# Substitutions in a Minibinder Against a DUF86 Protein

The target was a DUF86 domain-containing protein from Anaerolineae.

Target sequence: MNERDKTRLADMLDAARTAVAFTVGRTRESLDSDLMFTFAAVRAIEIVGEAAAQVSQPAREQLNHIPWHNIIGMRNRIVHEYMNVDNDIVWEVLTRNLPFLIRQLEKFNSETDDIEPS

Starting minibinder: SLEEEFKRARDEARRLADEYAALGAEEYQDIIDALEMAFWTAINYYVALSNGEEIDEAEARRTLREILDLFERV

Modelled complex:
């Protein structure tokens, strides 16, 4: 895996963590009432998908437990459907899909760190 | 309909993932991860079908079968 791929993976992790952090102290209904929250959440989700789309095919094959198709498809649907976004779906992305993605990305980072000679 | 099948698969994956997570044991993490992936996949198909997007139905039905088979194993 090259350094550009590692940078894109770090970007995905950072954006996913940011999106999830926005949910602290909020509820599903916050998406209907707080437009600033909704815009920030959607933008963070877009960043995750943009970074995922830049990861090379060899790296995606190495990390085949990460659902690349789902991540990229998610971004396209959210961007395309912005004015008619189903906030139930956005909430599920923020509270289920992204926490799962974070765990998968953290597993990879942990395994890489564990390879260091000590 | 295929849309309704994926909606039900989404709901079942969520339910099962929550059940295993509530048990709190690390040994269930691989099962939970498989269910969370099934959940995400079901959402994507459900949304695509709800929006009237054209999809590869053969691939979608194979994917749905794989998800349902997962539910039977857990």
């Amino acid at each position: 895996m090259n350094e550009r791929d590692k940078t894109r993976l770090a970007d995905m992790l950072d954006a996913a963590r940011t999106a999830v952090a926005f949910t602290v102290g909020r509820t599903r209904e916050s998406l209907d009432s707080d437009l600033m929250f909704t815009f920030a959440a959607v933008r963070a989700i877009e960043i995750v998908g943009e970074a995922a789309a830049q990861v090379s095919q060899p790296a995606r094959e190495q990390l085949n437990h990460i659902p690349w198709h789902n991540i990229i498809g998610m971004r396209n649907r959210i961007v395309h459907e912005y004015m008619n976004v189903d906030n139930d779906i956005v909430w599920e992305v923020l509270t289920r899909n992204l926490p799962f993605l974070i765990r998968q990305l953290e597993k990879f980072n942990s395994e890489t760190d564990d390879i260091e000679p000590s | 309909s295929l849309e309704e099948e994926f909606k039900r698969a989404r709901d079942e994956a969520r339910r099962l993932a929550d059940e295993y997570a509530a048990l709190g044991a690390e040994e269930y993490q691989d099962i939970i991860d498989a269910l969370e992936m099934a959940f995400w996949t079901a959402i994507n198909y459900y949304v695509a079908l709800s929006n009237g997007e054209e999809i590869d139905e053969a691939e979608a039905r194979r994917t749905l079968r794989e998800i349902l088979d997962l539910f039977e194993r857990v």

All structures and binding outcomes were computed rather than measured.

## Round 1: Trp40Ser and Glu53Trp

The takeaway for Trp40Ser with Glu53Trp was that predicted binding deteriorated sharply. Trp40, on the binder's second helix, had nestled among target Pro67, Asn70, Ile71, Met74, Phe100 and Leu101 and hydrogen-bonded to Asn97, while binder loop residue Glu53 only grazed target Arg77. The variant could not be placed reliably. Serine probably left a largely hydrophobic pocket empty, although the substitutions were not tested separately.

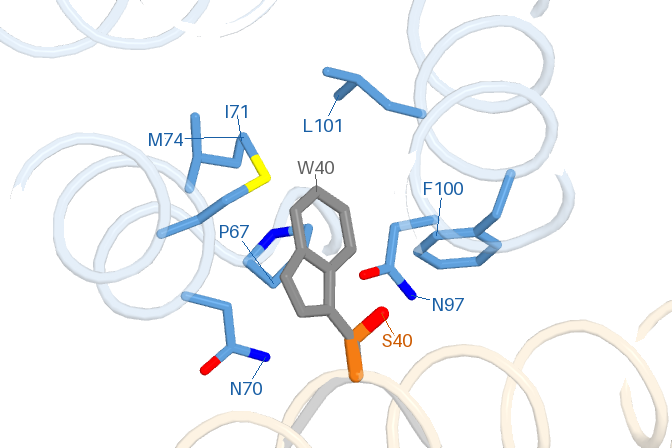
Trp40Ser is overlaid on the earlier pose near target Ile71, Met74 and Phe100, with the old side chain gray, the new one orange and target residues blue. Only one of the repeated predictions is pictured each time, with dashes for its possible hydrogen bonds; the discussion ignores those that don't recur across predictions.

## Round 2: Asp33Glu and Met37Gly

The binder was changed by Asp33Glu and Met37Gly, and severe impairment of predicted binding followed. On helix 2, Asp33 had touched target Phe100, hydrogen-bonded to Gln104 and paired with Lys107, while Met37 lay against target His65, Pro67 and Phe100. No dependable complex emerged. Glycine may have both removed packing and loosened the helix.

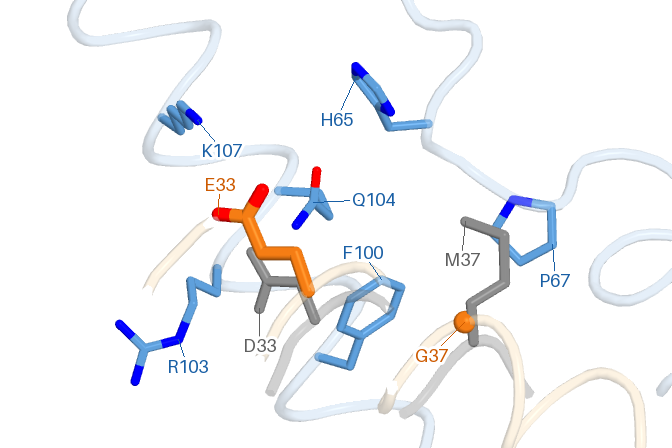
Asp33Glu and Met37Gly appear with target His65, Pro67, Phe100, Gln104 and Lys107.

## Round 3: Asp33Tyr

When the binder underwent Asp33Tyr, its complex was predicted to form about as readily. Tyrosine gave up the salt bridge to target Lys107 but rested against His65, Phe100 and Gln104 and hydrogen-bonded to the His65 backbone. Binder Trp40 lost its hydrogen bond to target Asn97. Gains and losses apparently balanced, and the starting design remained the current lead.

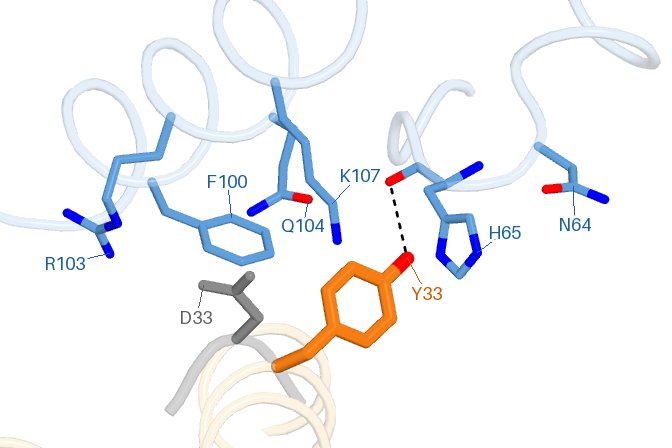
Asp33Tyr is shown beside target His65, Phe100, Gln104 and Lys107.

## Round 4: Val47Asp and Ala48Gln

Val47Asp and Ala48Gln greatly lowered predicted affinity. On helix 2, Val47 had leaned against target Arg77 and Ile89, and Ala48 had merely brushed that arginine. The variant's position was uncertain, but placing a carboxylate against isoleucine plausibly carried a cost for shedding water.

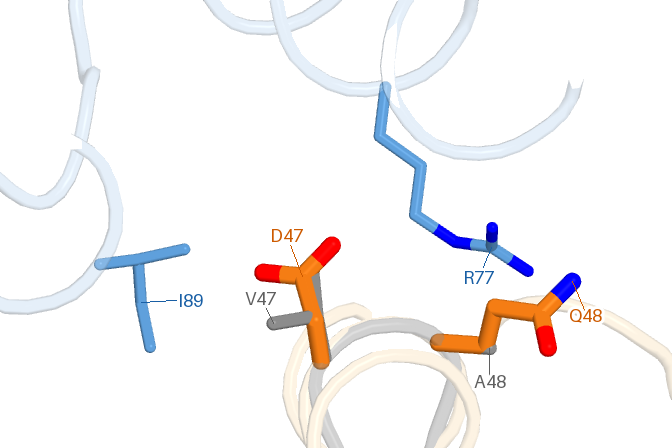
Val47Asp and Ala48Gln are overlaid on the earlier pose near target Arg77 and Ile89.

## Round 5: Arg14Lys and Glu36Tyr

With Arg14Lys and Glu36Tyr in place, the modelled binder fell far short of the current lead. Arg14 on helix 1 had formed a salt bridge with target Glu92, while Glu36 on helix 2 paired with target Arg96 and touched Phe100. No convincing arrangement was found. Because lysine preserved its position's charge and tyrosine did not, the missing acid was the likelier cause.

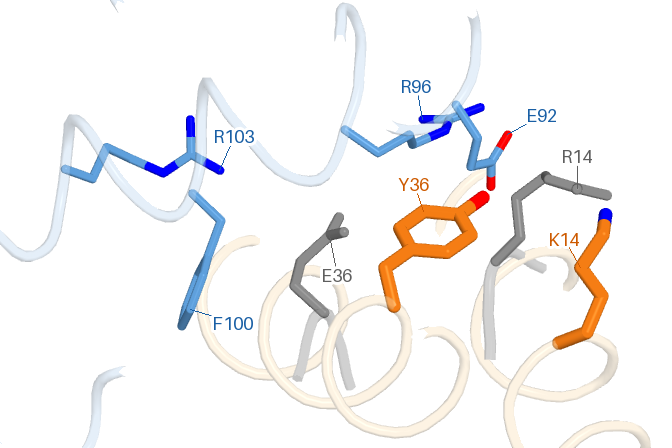
Glu36Tyr and Arg14Lys appear with target Glu92, Arg96, Phe100 and Arg103.

## Round 6: Asp18Leu and Glu36Ser

Against the current lead, the variant with Asp18Leu and Glu36Ser was predicted to bind far more weakly. Asp18 and Glu36 had reached from the binder's first and second helices to form salt bridges with target Arg96. Removing both acids presumably deprived that arginine of its partners, though the variant gave no trustworthy structure to inspect.

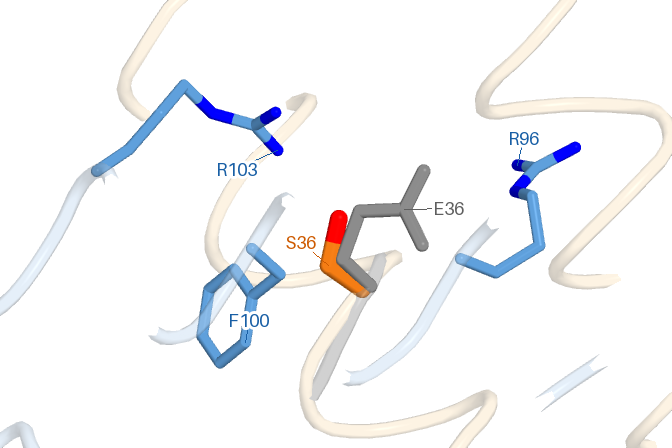
Glu36Ser is overlaid on the earlier pose beside target Arg96, Phe100 and Arg103.

## Round 7: Asn44Tyr and Leu70Phe

For Asn44Tyr with Leu70Phe, the verdict was a steep decline in predicted binding. Asn44 on helix 2 had hydrogen-bonded to the backbone and side chain of target Asn70, whereas Leu70 on binder helix 3 made no lasting target contact. The variant did not settle convincingly on the target. Tyrosine may have crowded a close polar fit, or phenylalanine may have disturbed the binder's fold.

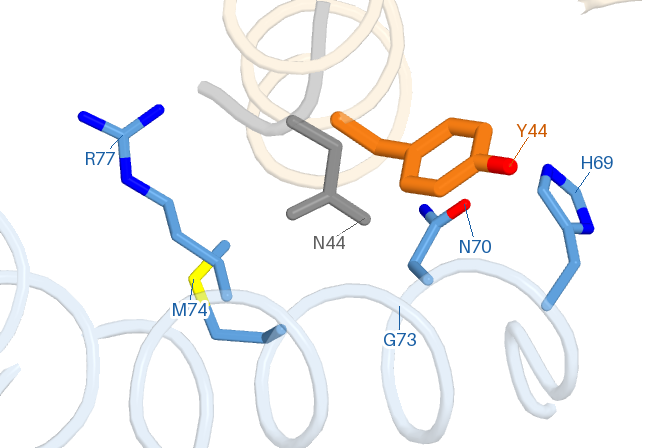
Asn44Tyr is shown with target His69, Asn70, Gly73, Met74 and Arg77.

## Round 8: Met37Tyr and Ile55Val

The binder received Met37Tyr and Ile55Val, and what followed was enhanced predicted binding. Tyr37 met target His65, Pro67 and Phe100, just as methionine had, while binder loop position 55 stayed out of steady contact. A rigid aromatic side chain may have fitted those rings better, but a contribution from valine could not be excluded. Both substitutions entered the current lead.

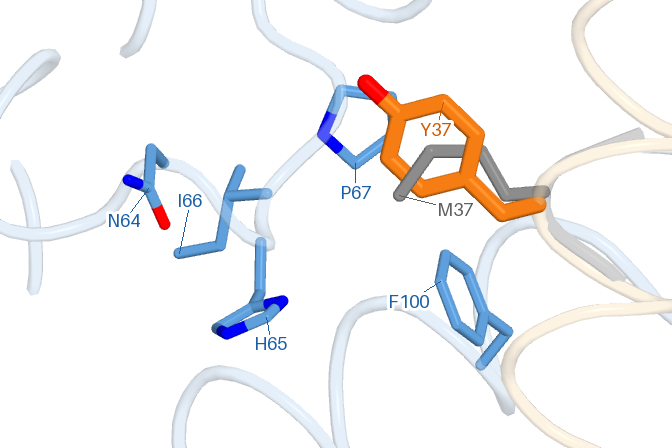
Met37Tyr appears beside target His65, Pro67 and Phe100.

## Round 9: Phe39Gln

Once the binder underwent Phe39Gln, its complex was predicted to form much more readily. Phe39 on helix 2 had rested against target Arg96, and glutamine instead hydrogen-bonded to target Glu92 and Asn97. An amide, able to donate and accept hydrogen bonds, seemed better suited to this polar patch. Elsewhere, binder Arg14 gained packing against target Arg96, and binder Asn44 lost its bond to the target Asn70 side chain. Gln39 was carried forward.

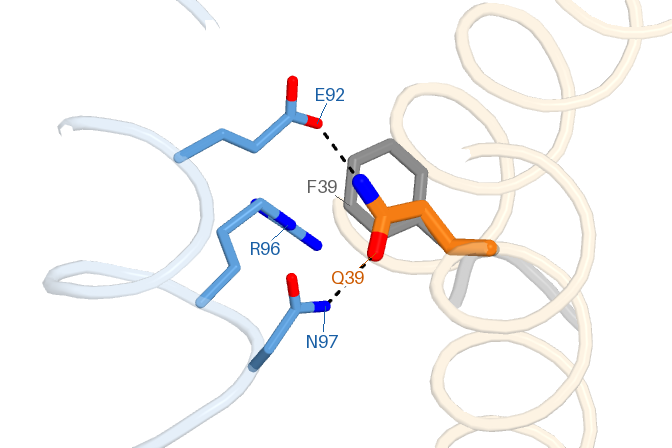
Phe39Gln is shown with target Glu92, Arg96 and Asn97.

## Round 10: Glu36Trp and Thr41Tyr

The effect of Glu36Trp and Thr41Tyr was a large drop in computed affinity. These helix 2 substitutions removed the acid paired with target Arg96 and the small side chain hydrogen-bonded to target Asn70. No reliable binding geometry remained, so lost polar contacts and excess bulk were both possible explanations.

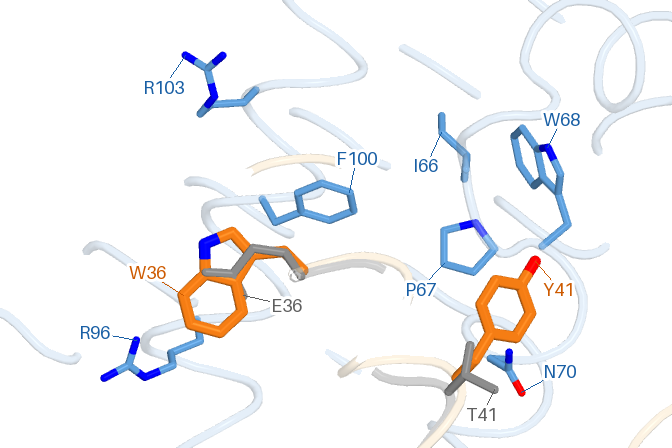
Glu36Trp and Thr41Tyr appear with target Pro67, Asn70, Arg96 and Phe100.

## Round 11: Ala25Asp

With Ala25Asp in place, the binder appeared to match the current lead in predicted binding. Neither residue at this loop position made persistent contact with the target, which probably explained the indifference. The substitution was not adopted in this round.

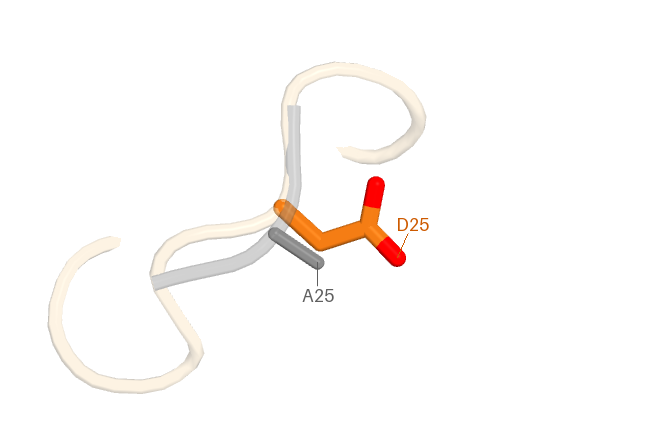
Ala25Asp is shown with no target residue near enough to draw.

## Round 12: Arg14Asp and Gln39Met

Compared with the current lead, the variant carrying Arg14Asp and Gln39Met bound far more weakly in the prediction. Binder position 14 switched its salt bridge from target Glu92 to Arg96, and Met39 lay against that arginine without glutamine's bonds to target Glu92 and Asn97. Binder Asn44 regained a bond to target Asn70, apparently too little to offset these losses.

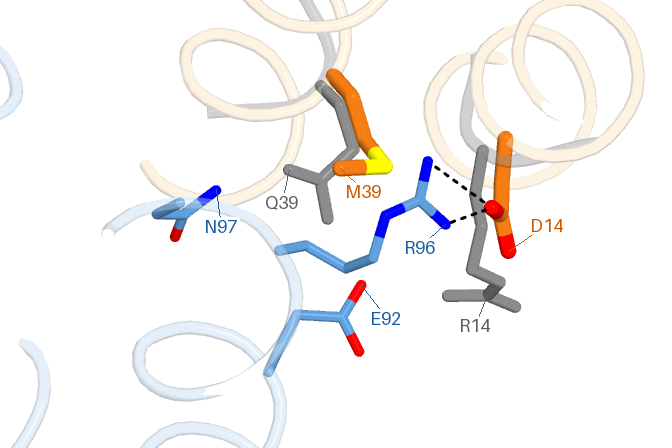
Gln39Met and Arg14Asp appear with target Glu92, Arg96 and Asn97.

## Round 13: Gln39His and Asn44Asp

The result for Gln39His with Asn44Asp was that modelled binding deteriorated greatly. His39 kept a hydrogen bond to target Glu92 but not Asn97, and Asp44 bonded to the side chain of target Asn70 instead of its backbone. Binder Arg14 and Trp40 also lost packing against target Arg96 and Leu101, respectively. Polarity alone seemed insufficient to replace the pair of amides.

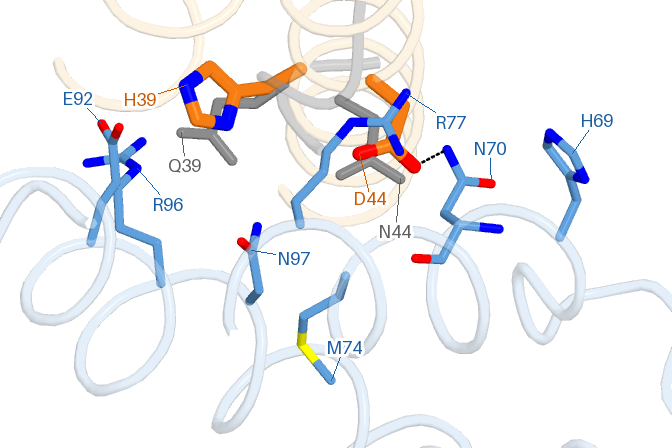
Asn44Asp and Gln39His are shown with target Asn70, Glu92, Arg96 and Asn97.

## Round 14: Ala17Ile and Asp33Lys

The binder was altered by Ala17Ile and Asp33Lys, and predicted binding was impaired. Position 17 on helix 1 only skimmed target Arg96 in either form. Lys33 touched target Phe100 and Gln104 but brought positive charge near Lys107, likely turning attraction into repulsion. Binder Glu36 also shifted its salt bridge from target Arg96 to Arg103.

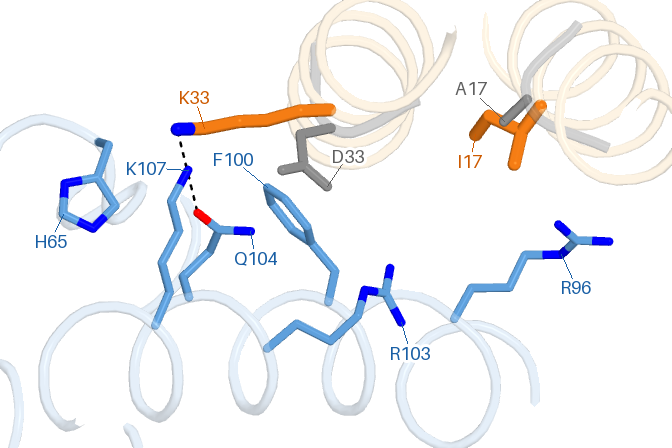
Asp33Lys and Ala17Ile appear with target Arg96, Phe100, Gln104 and Lys107.

## Round 15: Ala25Asp and Ile43Leu

After Ala25Asp and Ile43Leu, the complex was expected to form more readily. Asp25 again lacked steady target contact and had been neutral alone, which pointed to leucine as the cause. On helix 2, Ile43 had touched target Ile89 and Glu92, whereas Leu43 touched only the latter, so the contacts did not explain the gain. Both substitutions joined the current lead.

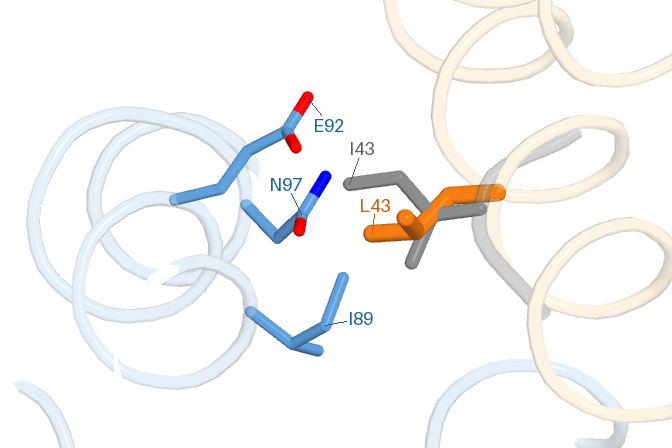
Ile43Leu is shown beside target Ile89, Glu92 and Asn97.

## Round 16: Glu36Tyr and Gln39Asp

Glu36Tyr and Gln39Asp cut predicted affinity drastically. Tyr36 lay against target Phe100 and Arg103, while Asp39 took over the salt bridge to target Arg96 but lacked the hydrogen bonds to Glu92 and Asn97. Binder Arg14 now sat near the like-charged target Arg96, and binder Leu43 lost contact with target Glu92. Relocating the acid apparently could not preserve the polar network.

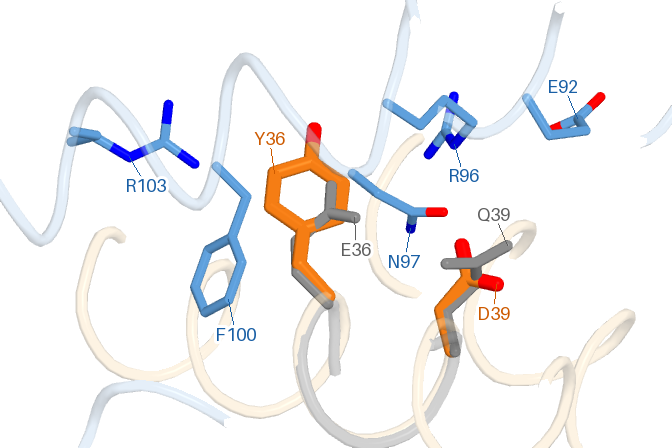
Glu36Tyr and Gln39Asp appear with target Glu92, Arg96, Asn97, Phe100 and Arg103.

## Round 17: Arg14Val and Gln29Glu

Bearing Arg14Val and Gln29Glu, the binder roughly equalled the current lead in predicted binding. Val14 lost the salt bridge to target Glu92 but still touched Arg96, and binder Arg10 gained contact with target Glu92, perhaps compensating. Position 29 on helix 2 traded a glancing contact with target Arg103 for one with Lys107. Neither substitution was kept.

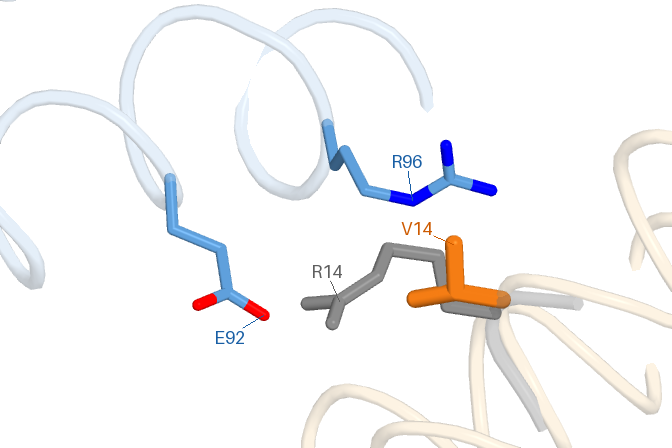
Arg14Val is shown with target Glu92 and Arg96.

## Round 18: Trp40Thr and Thr41Ser

Set against the current lead, the variant with Trp40Thr and Thr41Ser was predicted to bind much more weakly. Ser41 preserved the hydrogen bond to target Asn70. Thr40 touched target Pro67 and Asn70 and bonded to Asn97, but no longer reached Ile71, Met74, Phe100 or Leu101. Binder Asn44 also switched from the target Asn70 backbone to Arg77. Lost hydrophobic packing was the most plausible cause.

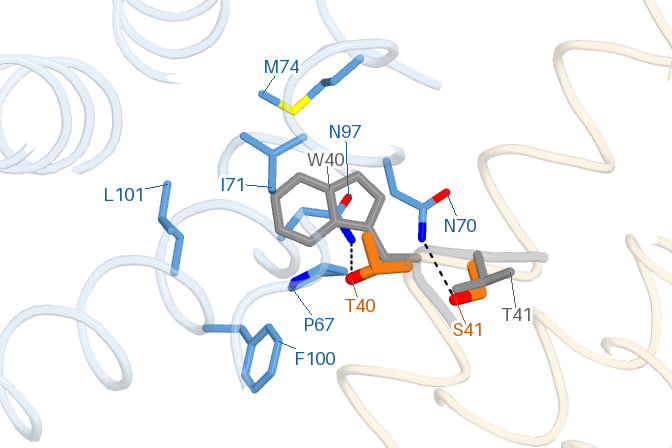
Trp40Thr and Thr41Ser appear with target Asn70, Ile71, Met74, Phe100 and Leu101.

## The Final Design

The best design came from round 15 and carried Ala25Asp, Met37Tyr, Phe39Gln, Ile43Leu and Ile55Val. Its predicted binding far surpassed that of the start, and its interface was modelled with confidence.

Final sequence: SLEEEFKRARDEARRLADEYAALGDEEYQDIIDALEYAQWTALNYYVALSNGEEVDEAEARRTLREILDLFERV

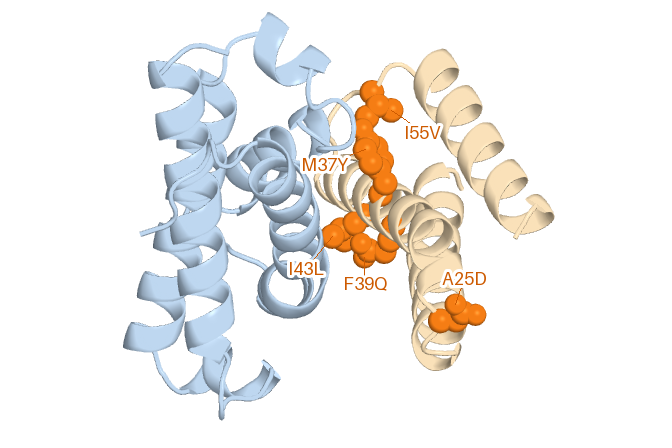
The final complex is shown with the target pale blue, the binder pale orange and side chains differing from the start as orange spheres.

## What the Predictions Favored

The predictions favored an interface carried by the binder's second helix, with a large aromatic, Trp40, filling the target pocket around Ile71, Met74, Phe100 and Leu101. Further packing came from Tyr37 against target Pro67 and Phe100, Leu43 against target Glu92, and Val47 against target Arg77 and Ile89.

Around this core, they favored closely matched polar groups. The clearest was binder Gln39, bonded to target Glu92 and Asn97. Binder Thr41 and Asn44 supplied compact hydrogen-bonding partners for target Asn70, and the acids Asp18 and Glu36 paired with target Arg96. Binder position 33 accepted aspartate or tyrosine, and Arg14 was replaceable in at least one setting.

The changes to avoid, all inferred from paired substitutions, were shrinking binder Trp40, removing the acid at 36, replacing the amide at 39, and introducing glycine at 37, bulky rings at 41 or 44, an acid at 47 or a positive charge at 33.